# Antibody Fv mutants against an archaeal universal stress protein

Target, a universal stress protein from Archaea: MYDTILLPVAPDGEGNDAIPHAESLATRYDATVHVLSVVDTAADAFRGPQAGAFAERVESAAQERVEAVAATLEAAGVEAVGSVVRGRPVEVIKRTVDDVGADLIVMPSHARSGLQRVLLGSVTEKVVRVAPVPVVTVPMADADAE

Starting Fv, with heavy (HC) and light (LC) chains each numbered sequentially: VH: QVQLQESGPGLVKPSETLSLTCTVSGFSVSFHGLHWVRQAPGKGLEWLGVIRSSGKTFYNTPFTSRLTISVDTSKNQFSLKLSSVTAADTAVYYCARDFMGTIDHWGQGTLVTVSS VL: EIVLTQSPDFQSVTPKEKVTITCRASQSVRKKLHWYQQKPDQSPKLLIKHAKKLASGIPSRFSGSGSGTDFTLTINSLEAEDAATYYCQQNRRRPYTFGQGTKLEIK

Computed backbone of the complex, before any changes:
Amino acid sequence: MYDTILLPVAPDGEGNDAIPHAESLATRYDATVHVLSVVDTAADAFRGPQAGAFAERVESAAQERVEAVAATLEAAGVEAVGSVVRGRPVEVIKRTVDDVGADLIVMPSHARSGLQRVLLGSVTEKVVRVAPVPVVTVPMADADAE
Amino acid sequence: QVQLQESGPGLVKPSETLSLTCTVSGFSVSFHGLHWVRQAPGKGLEWLGVIRSSGKTFYNTPFTSRLTISVDTSKNQFSLKLSSVTAADTAVYYCARDFMGTIDHWGQGTLVTVSS
Amino acid sequence: EIVLTQSPDFQSVTPKEKVTITCRASQSVRKKLHWYQQKPDQSPKLLIKHAKKLASGIPSRFSGSGSGTDFTLTINSLEAEDAATYYCQQNRRRPYTFGQGTKLEIK
Repeated sequence: MYDTILLPVAPDGEGNDAIPHAESLATRYDATVHVLSVVDTAADAFRGPQAGAFAERVESAAQERVEAVAATLEAAGVEAVGSVVRGRPVEVIKRTVDDVGADLIVMPSHARSGLQRVLLGSVTEKVVRVAPVPVVTVPMADADAE
Repeated sequence: QVQLQESGPGLVKPSETLSLTCTVSGFSVSFHGLHWVRQAPGKGLEWLGVIRSSGKTFYNTPFTSRLTISVDTSKNQFSLKLSSVTAADTAVYYCARDFMGTIDHWGQGTLVTVSS
Repeated sequence: EIVLTQSPDFQSVTPKEKVTITCRASQSVRKKLHWYQQKPDQSPKLLIKHAKKLASGIPSRFSGSGSGTDFTLTINSLEAEDAATYYCQQNRRRPYTFGQGTKLEIK
């Protein structure tokens, strides 16, 4: 029985097959979805003085993304709340489960392509190992084509 | 430091519009849900409504025809307008921040009296 | 609309006593029940979120329990500064609602 579902999404993500799964589960269990986008700070040291400006641009994109996902869920009759947090993704996701009282995490197994595919896959693997609640991993449609 | 501060007229005549502004610091109105809650003198708390970061609003049922919550991102403020007020609308009005679905910070409150 | 009924409405208490306040919901709010403290002439302050999670900066003498329809706020060793009105609040269903309040006084 799920009351609050945590849905991590990439800041610049196009399509996310985990979203329809979170919607379906939230509808069946009458749950709230917390849409979370983590702005990863791991690369800030490599950006030097430009780190603040880059983070602001990614944060704005992440905010637009979580708002769009939340609006989609609300249009389907699912209560949704969006958040953007700077930090290390696994740590932020684990802390957010506690902060919002999530009962379930629904997330993609990896990004569709590129370097984010490798980084997100690593995040998902770690989340599955350390999560204090069940994790639903949703394969992305294009992942096997690569 | 997260802070919220209500401002506006403390006295409003019946049938007119109550208008309040909440000025915030320590966070951006663009990234949070923003609530209004009121408390009539000697009474409990009554939720009025929320505006989500997307701009979508949800109002408590008795207020759906009279209440407007709006946001001004350039001033980092949000506001409440309640039309056609009566003495029953006399209350302390609080603005409040939503963080991840829970109200975690409140303004200091401002008393609005509806009287001729 | 979900009605929250608190008990008692008022309690006069002695410092260092254990105090229990209950909140009953007219239908299940699962764990989406939160507790606020309001001292005289002040705004409310979040104490407990999600039925049992202590908010940041709140002393450990406060605790919450329950799920579904029956919830309890406990103050294990009351201090004079805890004199206030306590409200439960649900955000399971819009419109969000508060309990009628429980006023604690010292003596």

All structures and outcomes described here were predicted by computation, and none was measured experimentally.

## 1. HC Phe31→His and LC Arg93→Lys

The mutant combining HC Phe31→His in CDR-H1 with LC Arg93→Lys in CDR-L3 outperformed the starting design in silico and became the parent. Histidine rested against target Gln63 as phenylalanine had, and lysine preserved the salt bridge to target Asp30. HC Ser30 lost its backbone hydrogen bond to target Gln63. These contacts did not explain the gain, and neither mutation could be credited alone.

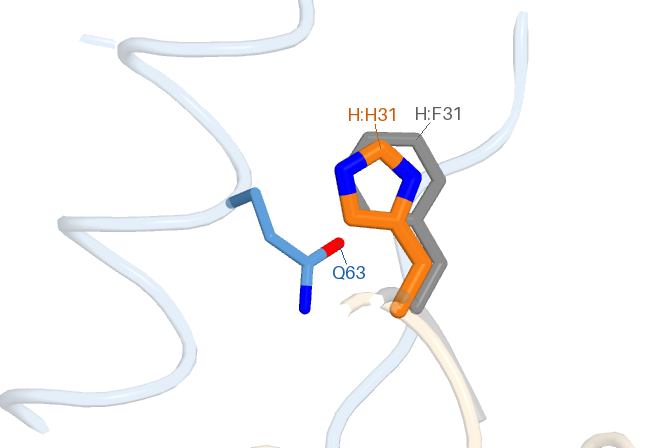
HC Phe31→His beside target Gln63, with the old side chain gray, the new one orange and the target residue blue. In every panel, a dashed line is a polar contact in that particular model; the description keeps to bonds found in a majority of the models.

## 2. HC Gly101→Leu

HC Gly101→Leu in CDR-H3 outperformed the parent in silico and was carried forward. Glycine had only grazed target Val81, whereas leucine packed against it and target Thr32. The added hydrophobic side chain probably covered these strand residues well enough to outweigh the loss of a salt bridge between LC Lys31 and target Asp103.

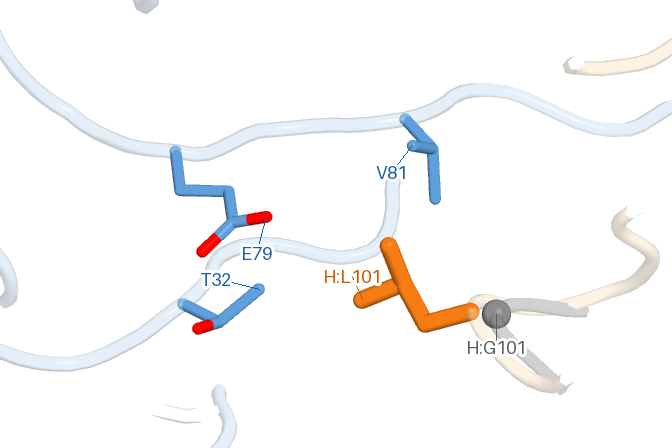
HC Gly101→Leu with target Thr32, Glu79 and Val81.

## 3. LC Arg94→His

With LC Arg94→His in CDR-L3, the mutant roughly matched the parent and was not kept. Arginine had formed salt bridges with target Glu74 and Glu79, while histidine only brushed Glu79. Those bridges apparently contributed little net benefit, perhaps because HC Arg52 also paired with target Glu79.

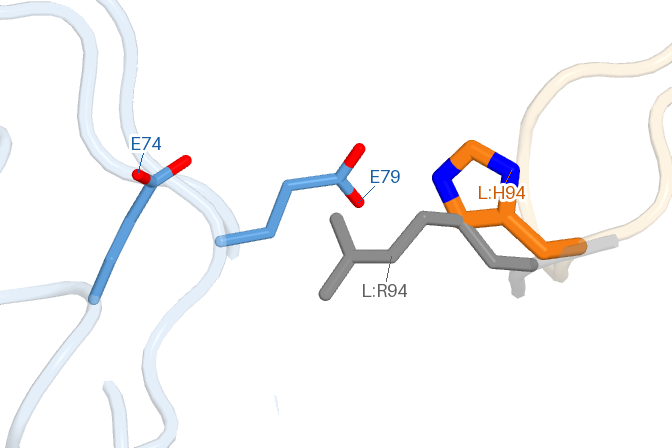
LC Arg94→His with target Glu74 and Glu79.

## 4. HC Arg52→Leu

HC Arg52→Leu in CDR-H2 underperformed in silico, so arginine stayed. A salt bridge to target Glu79 and packing against target Val81 gave way to marginal contact with target Glu74 and Ala80. New packing by HC Met100, HC Leu101 and LC Arg94 did not compensate. Leucine probably lacked both the reach and the charge suited to this acidic patch.

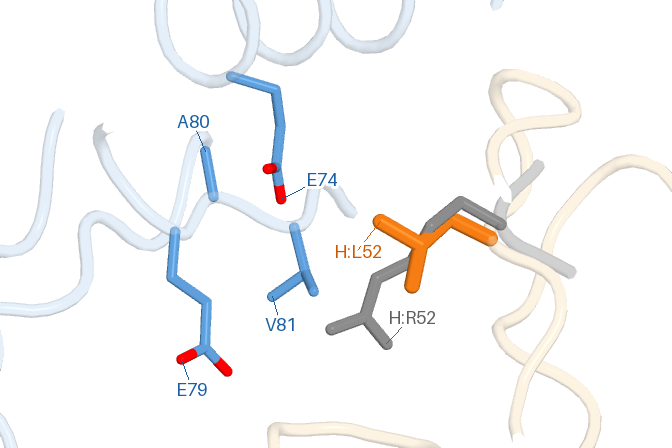
HC Arg52→Leu with target Glu74, Glu79, Ala80 and Val81.

## 5. HC Phe58→Ser and HC Leu101→Gly

Pairing HC Phe58→Ser in CDR-H2 with the reversion HC Leu101→Gly gave a mutant that underperformed the parent and was dropped. Serine lost the faint contact phenylalanine had with target Glu74, and glycine gave up the packing against target Thr32 and Val81. Elsewhere, HC Lys56 gained a salt bridge to target Glu74, while LC Lys32 lost one to target Asp3. Given mutant 2, removing leucine probably contributed, but the effect of serine was unresolved.

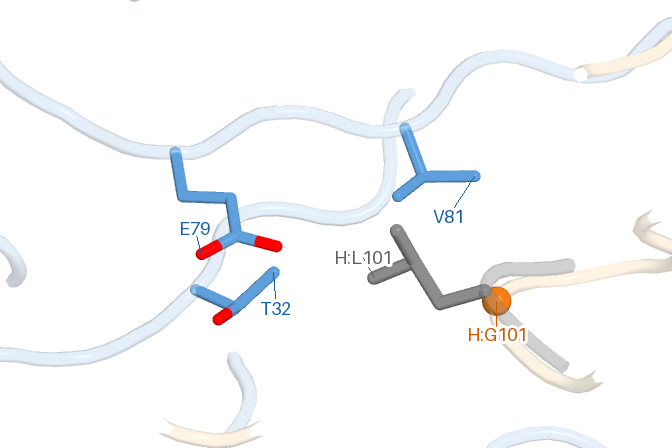
HC Leu101→Gly with target Thr32, Glu79 and Val81.

## 6. HC Phe99→Thr

HC Phe99→Thr in CDR-H3 performed on a par with the parent, which was retained. Phenylalanine had only skimmed target Ser83, and threonine made no lasting target contact. HC Leu101 also lost its packing against target Thr32. The aromatic ring therefore seemed to add little to the interface.

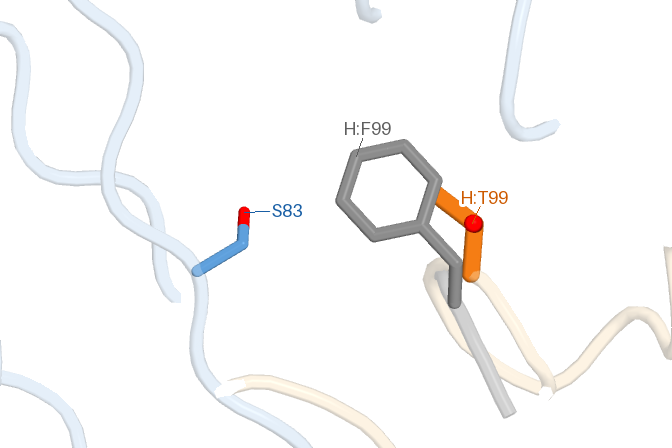
HC Phe99→Thr with target Ser83.

## 7. HC Arg52→Asn

The HC Arg52→Asn mutant underperformed in silico and was set aside. Asparagine hydrogen-bonded to target Glu74 but lost the salt bridge to target Glu79 and the packing against target Val81. Contacts gained by HC Leu101, LC Arg92 and LC Arg94 did not make up the difference. As with leucine, a shorter, neutral side chain appeared to be a poor substitute for a long, positive one.

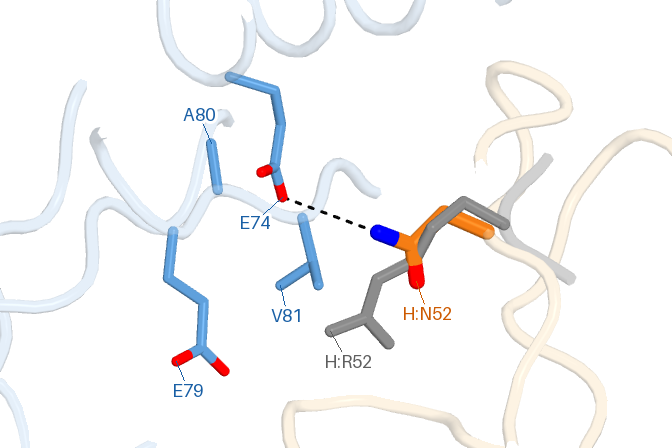
HC Arg52→Asn with target Glu74, Glu79, Ala80 and Val81.

## 8. LC His50→Val

LC His50→Val in CDR-L2 outperformed the parent in silico, and this mutant replaced it. Histidine had hydrogen-bonded to the backbone of target Asp99 and lain against target Val100 and Gly101, whereas valine kept only the Val100 contact. LC Arg92 gained a hydrogen bond to the backbone of target Asp30, and HC Leu101 stopped packing against target Thr32. A compact nonpolar side chain may have suited target Val100 better than a polar ring, although the contacts alone did not account for the gain.

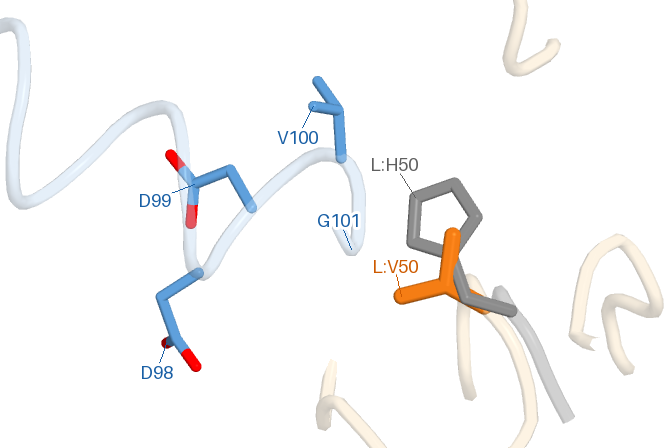
LC His50→Val with target Asp98, Asp99, Val100 and Gly101.

## 9. HC Ser53→Thr

HC Ser53→Thr in CDR-H2 left performance essentially unchanged and was not adopted. Both residues sat against Glu67 in a target helix, and the extra methyl group found no new partner.

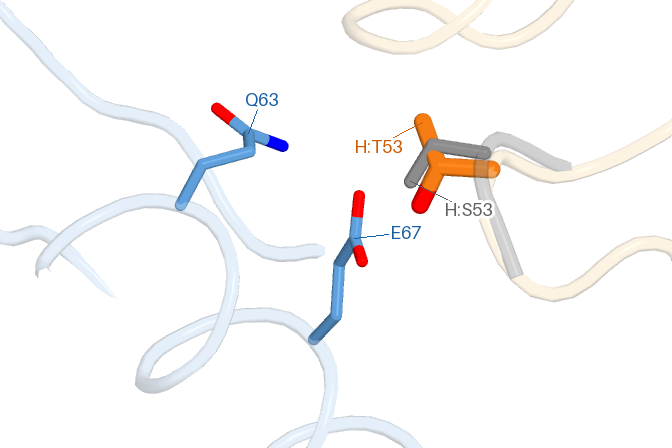
HC Ser53→Thr with target Gln63 and Glu67.

## 10. HC His31→Lys

The HC His31→Lys mutant was about level with the parent, so histidine remained. Lysine kept the packing against target Gln63 without forming a salt bridge, and HC Ser53 lost its packing against target Glu67. A positive charge seemed to offer little where it had no acidic partner.

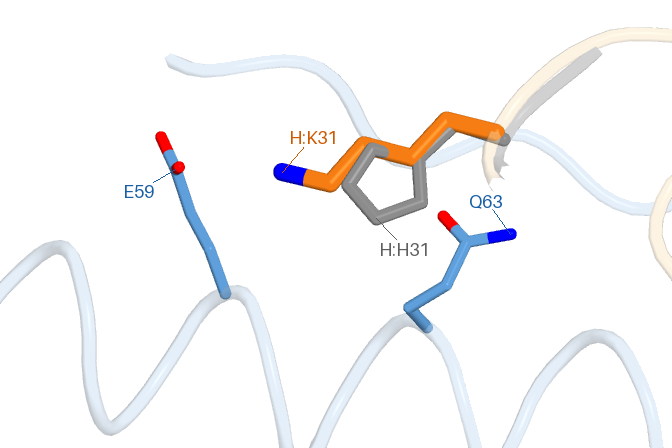
HC His31→Lys with target Glu59 and Gln63.

## 11. HC Ser30→Arg and LC Arg92→Lys

Together, HC Ser30→Arg in CDR-H1 and LC Arg92→Lys in CDR-L3 made no appreciable difference in silico, and neither was kept. HC Arg30 stayed peripheral, as serine had been, scarcely reaching target Glu67. LC Lys92 reproduced the salt bridges to target Asp3 and Asp30 and the hydrogen bond to the latter's backbone, suggesting that either basic residue could serve there. HC Leu101 regained its packing against target Thr32.

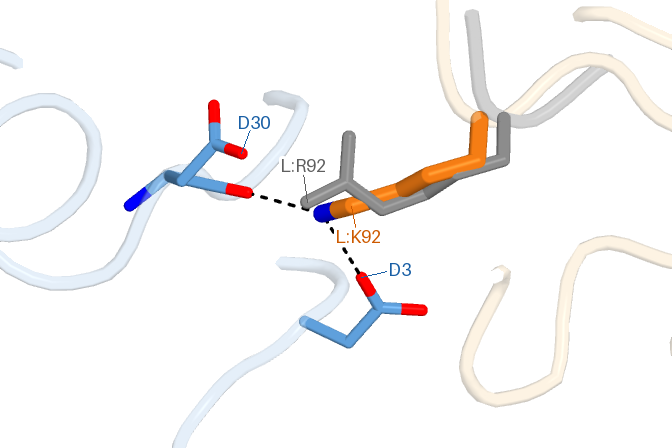
LC Arg92→Lys with target Asp3 and Asp30.

## 12. HC Met100→Leu and LC Arg30→Lys

A mutant carrying HC Met100→Leu in CDR-H3 and LC Arg30→Lys in CDR-L1 underperformed the parent and was discarded. Leucine still touched target Val100 but exchanged target Ser83 and Thr96 for His34. Lysine kept the salt bridge to target Asp3 but lost arginine's hydrogen bonds to the backbones of target Tyr29 and Asp30. A new salt bridge from LC Lys49 to target Asp99 did not offset these changes. The cost could have come from losing methionine's flexible reach, arginine's branched hydrogen-bonding group, or both.

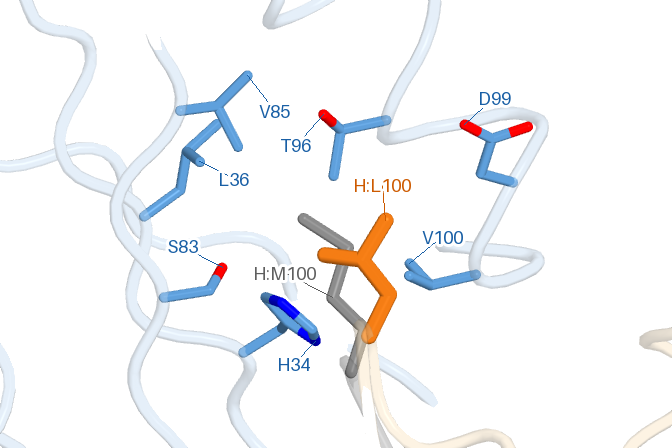
HC Met100→Leu with target His34, Ser83, Thr96, Val100 and nearby residues.

## 13. HC His31→Lys and HC Ser53→Ala

Combining HC His31→Lys with HC Ser53→Ala produced a mutant comparable to the parent, which stayed in place. Packing against target Gln63 and Glu67, respectively, persisted, and LC Arg94 gained a salt bridge to target Glu74. The serine hydroxyl appeared dispensable, in keeping with a tolerant contact along this helix.

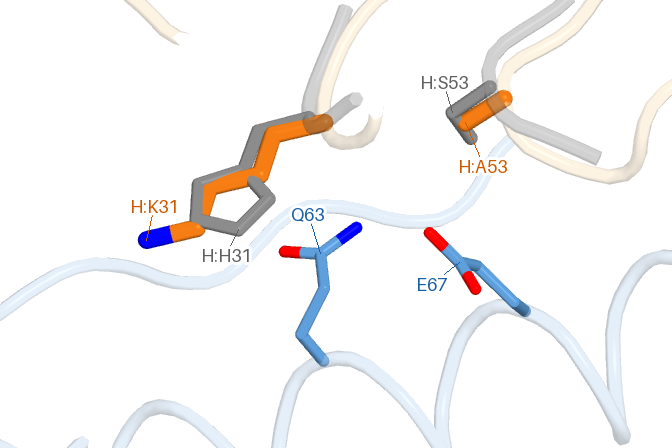
HC His31→Lys and HC Ser53→Ala with target Gln63 and Glu67.

## 14. HC Arg52→Gln and HC Leu101→Asp

HC Arg52→Gln with HC Leu101→Asp underperformed in silico by a wide margin and was not carried forward. Glutamine lost the salt bridge to target Glu79 and only grazed target Ala80. Aspartate remained against target Val81 but lost leucine's contact with target His34. LC Lys32 also lost its salt bridge and hydrogen bond to target Asp3. Removing a positive charge while placing a negative one on a partly nonpolar patch probably suited this acidic target poorly, though the two effects were not separated.

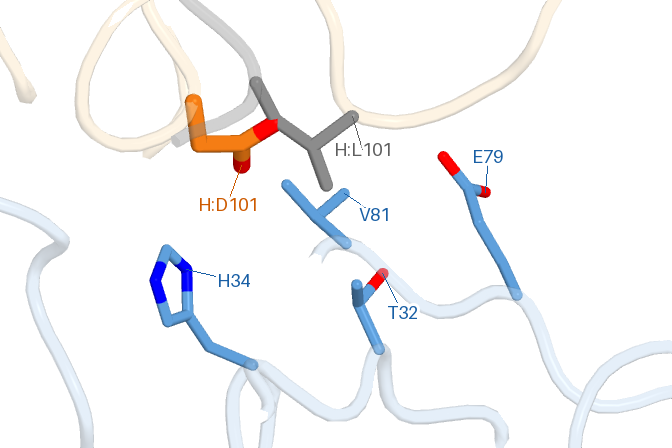
HC Leu101→Asp with target Thr32, His34, Glu79 and Val81.

## 15. LC Lys32→Tyr and LC Val50→His

With LC Lys32→Tyr in CDR-L1 and the reversion LC Val50→His, the mutant greatly underperformed the parent and was rejected. Lysine had formed a salt bridge with target Asp3 and hydrogen bonds to its backbone and to target Thr32. Tyrosine instead lay against target Asp3 and Gly101 and hydrogen-bonded to target Thr4, Asp103 and the Gly101 backbone. Histidine added hydrogen bonds to the target backbone from Asp98 to Val100, while HC Ser53, Met100 and Leu101 each lost an earlier packing contact.

The new hydrogen bonds apparently could not replace the lost charge pairing and packing. Mutant 8 suggested that the reversion bore part of the cost, so tyrosine could not be blamed alone.

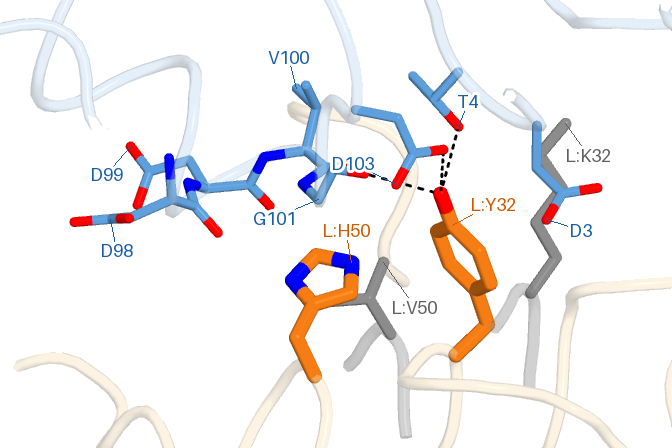
LC Lys32→Tyr and LC Val50→His with target Asp3, Thr4, Asp98 to Gly101, and Asp103.

## 16. LC Lys49→Asp and LC Lys93→Arg

The framework mutation LC Lys49→Asp, together with the reversion LC Lys93→Arg, underperformed severely in silico, and the parent was retained. In the parent, LC Lys49 lay against target Asp99 and LC Lys93 paired with target Asp30. The mutant could not be placed reliably on the target, so its contacts were unknown. Because the starting design had accommodated LC Arg93, repulsion between the new aspartate and target Asp99 was the likelier cause, although it was not isolated.

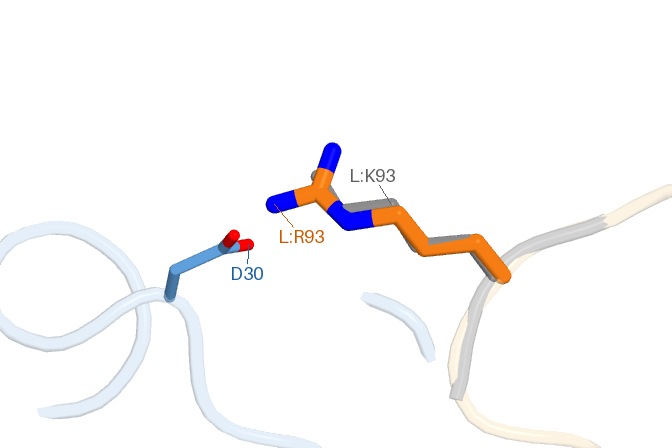
LC Lys93→Arg with target Asp30, shown with the mutant superimposed on the parent's pose.

## Final design and interface preferences

Mutant 8 was the best design overall: VH: QVQLQESGPGLVKPSETLSLTCTVSGFSVSHHGLHWVRQAPGKGLEWLGVIRSSGKTFYNTPFTSRLTISVDTSKNQFSLKLSSVTAADTAVYYCARDFMLTIDHWGQGTLVTVSS VL: EIVLTQSPDFQSVTPKEKVTITCRASQSVRKKLHWYQQKPDQSPKLLIKVAKKLASGIPSRFSGSGSGTDFTLTINSLEAEDAATYYCQQNRKRPYTFGQGTKLEIK

It carried HC Phe31→His, HC Gly101→Leu, LC His50→Val and LC Arg93→Lys. It far outperformed the starting design in silico, and its interface was predicted with confidence.

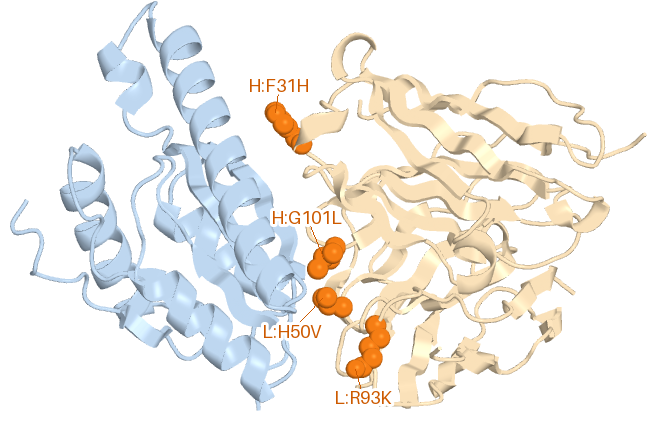
The final complex, with the target pale blue, the binder pale orange and the side chains that differ from the start as orange spheres.

The predictions favored a binder that met the target's acidic residues with positive side chains. The clearest case was HC Arg52, paired with target Glu79, as every mutant that replaced it underperformed. LC Arg30, Lys32, Arg92 and Lys93 engaged the target loops bearing Asp3 and Asp30, while LC Lys31, Lys49 and Lys53 faced the stretch containing target Asp98, Asp99 and Asp103. Support for keeping LC Arg30, Lys32 and Lys49 came only from double mutants.

The predictions also favored hydrophobic packing among these charges, with HC Leu101 against target His34 and Val81, and the compact LC Val50 against target Val100. HC Met100 spanned target Ser83, Thr96 and Val100, though it was never tested alone. HC positions 30, 31, 53 and 99 and LC positions 92 and 94 tolerated substitution.

The predictions argued against shorter, neutral residues at HC 52 and glycine at HC 101 and, less directly, against aspartate at HC 101 or LC 49. They also gave no reason to trade established charge pairing and nonpolar packing for extra hydrogen bonds.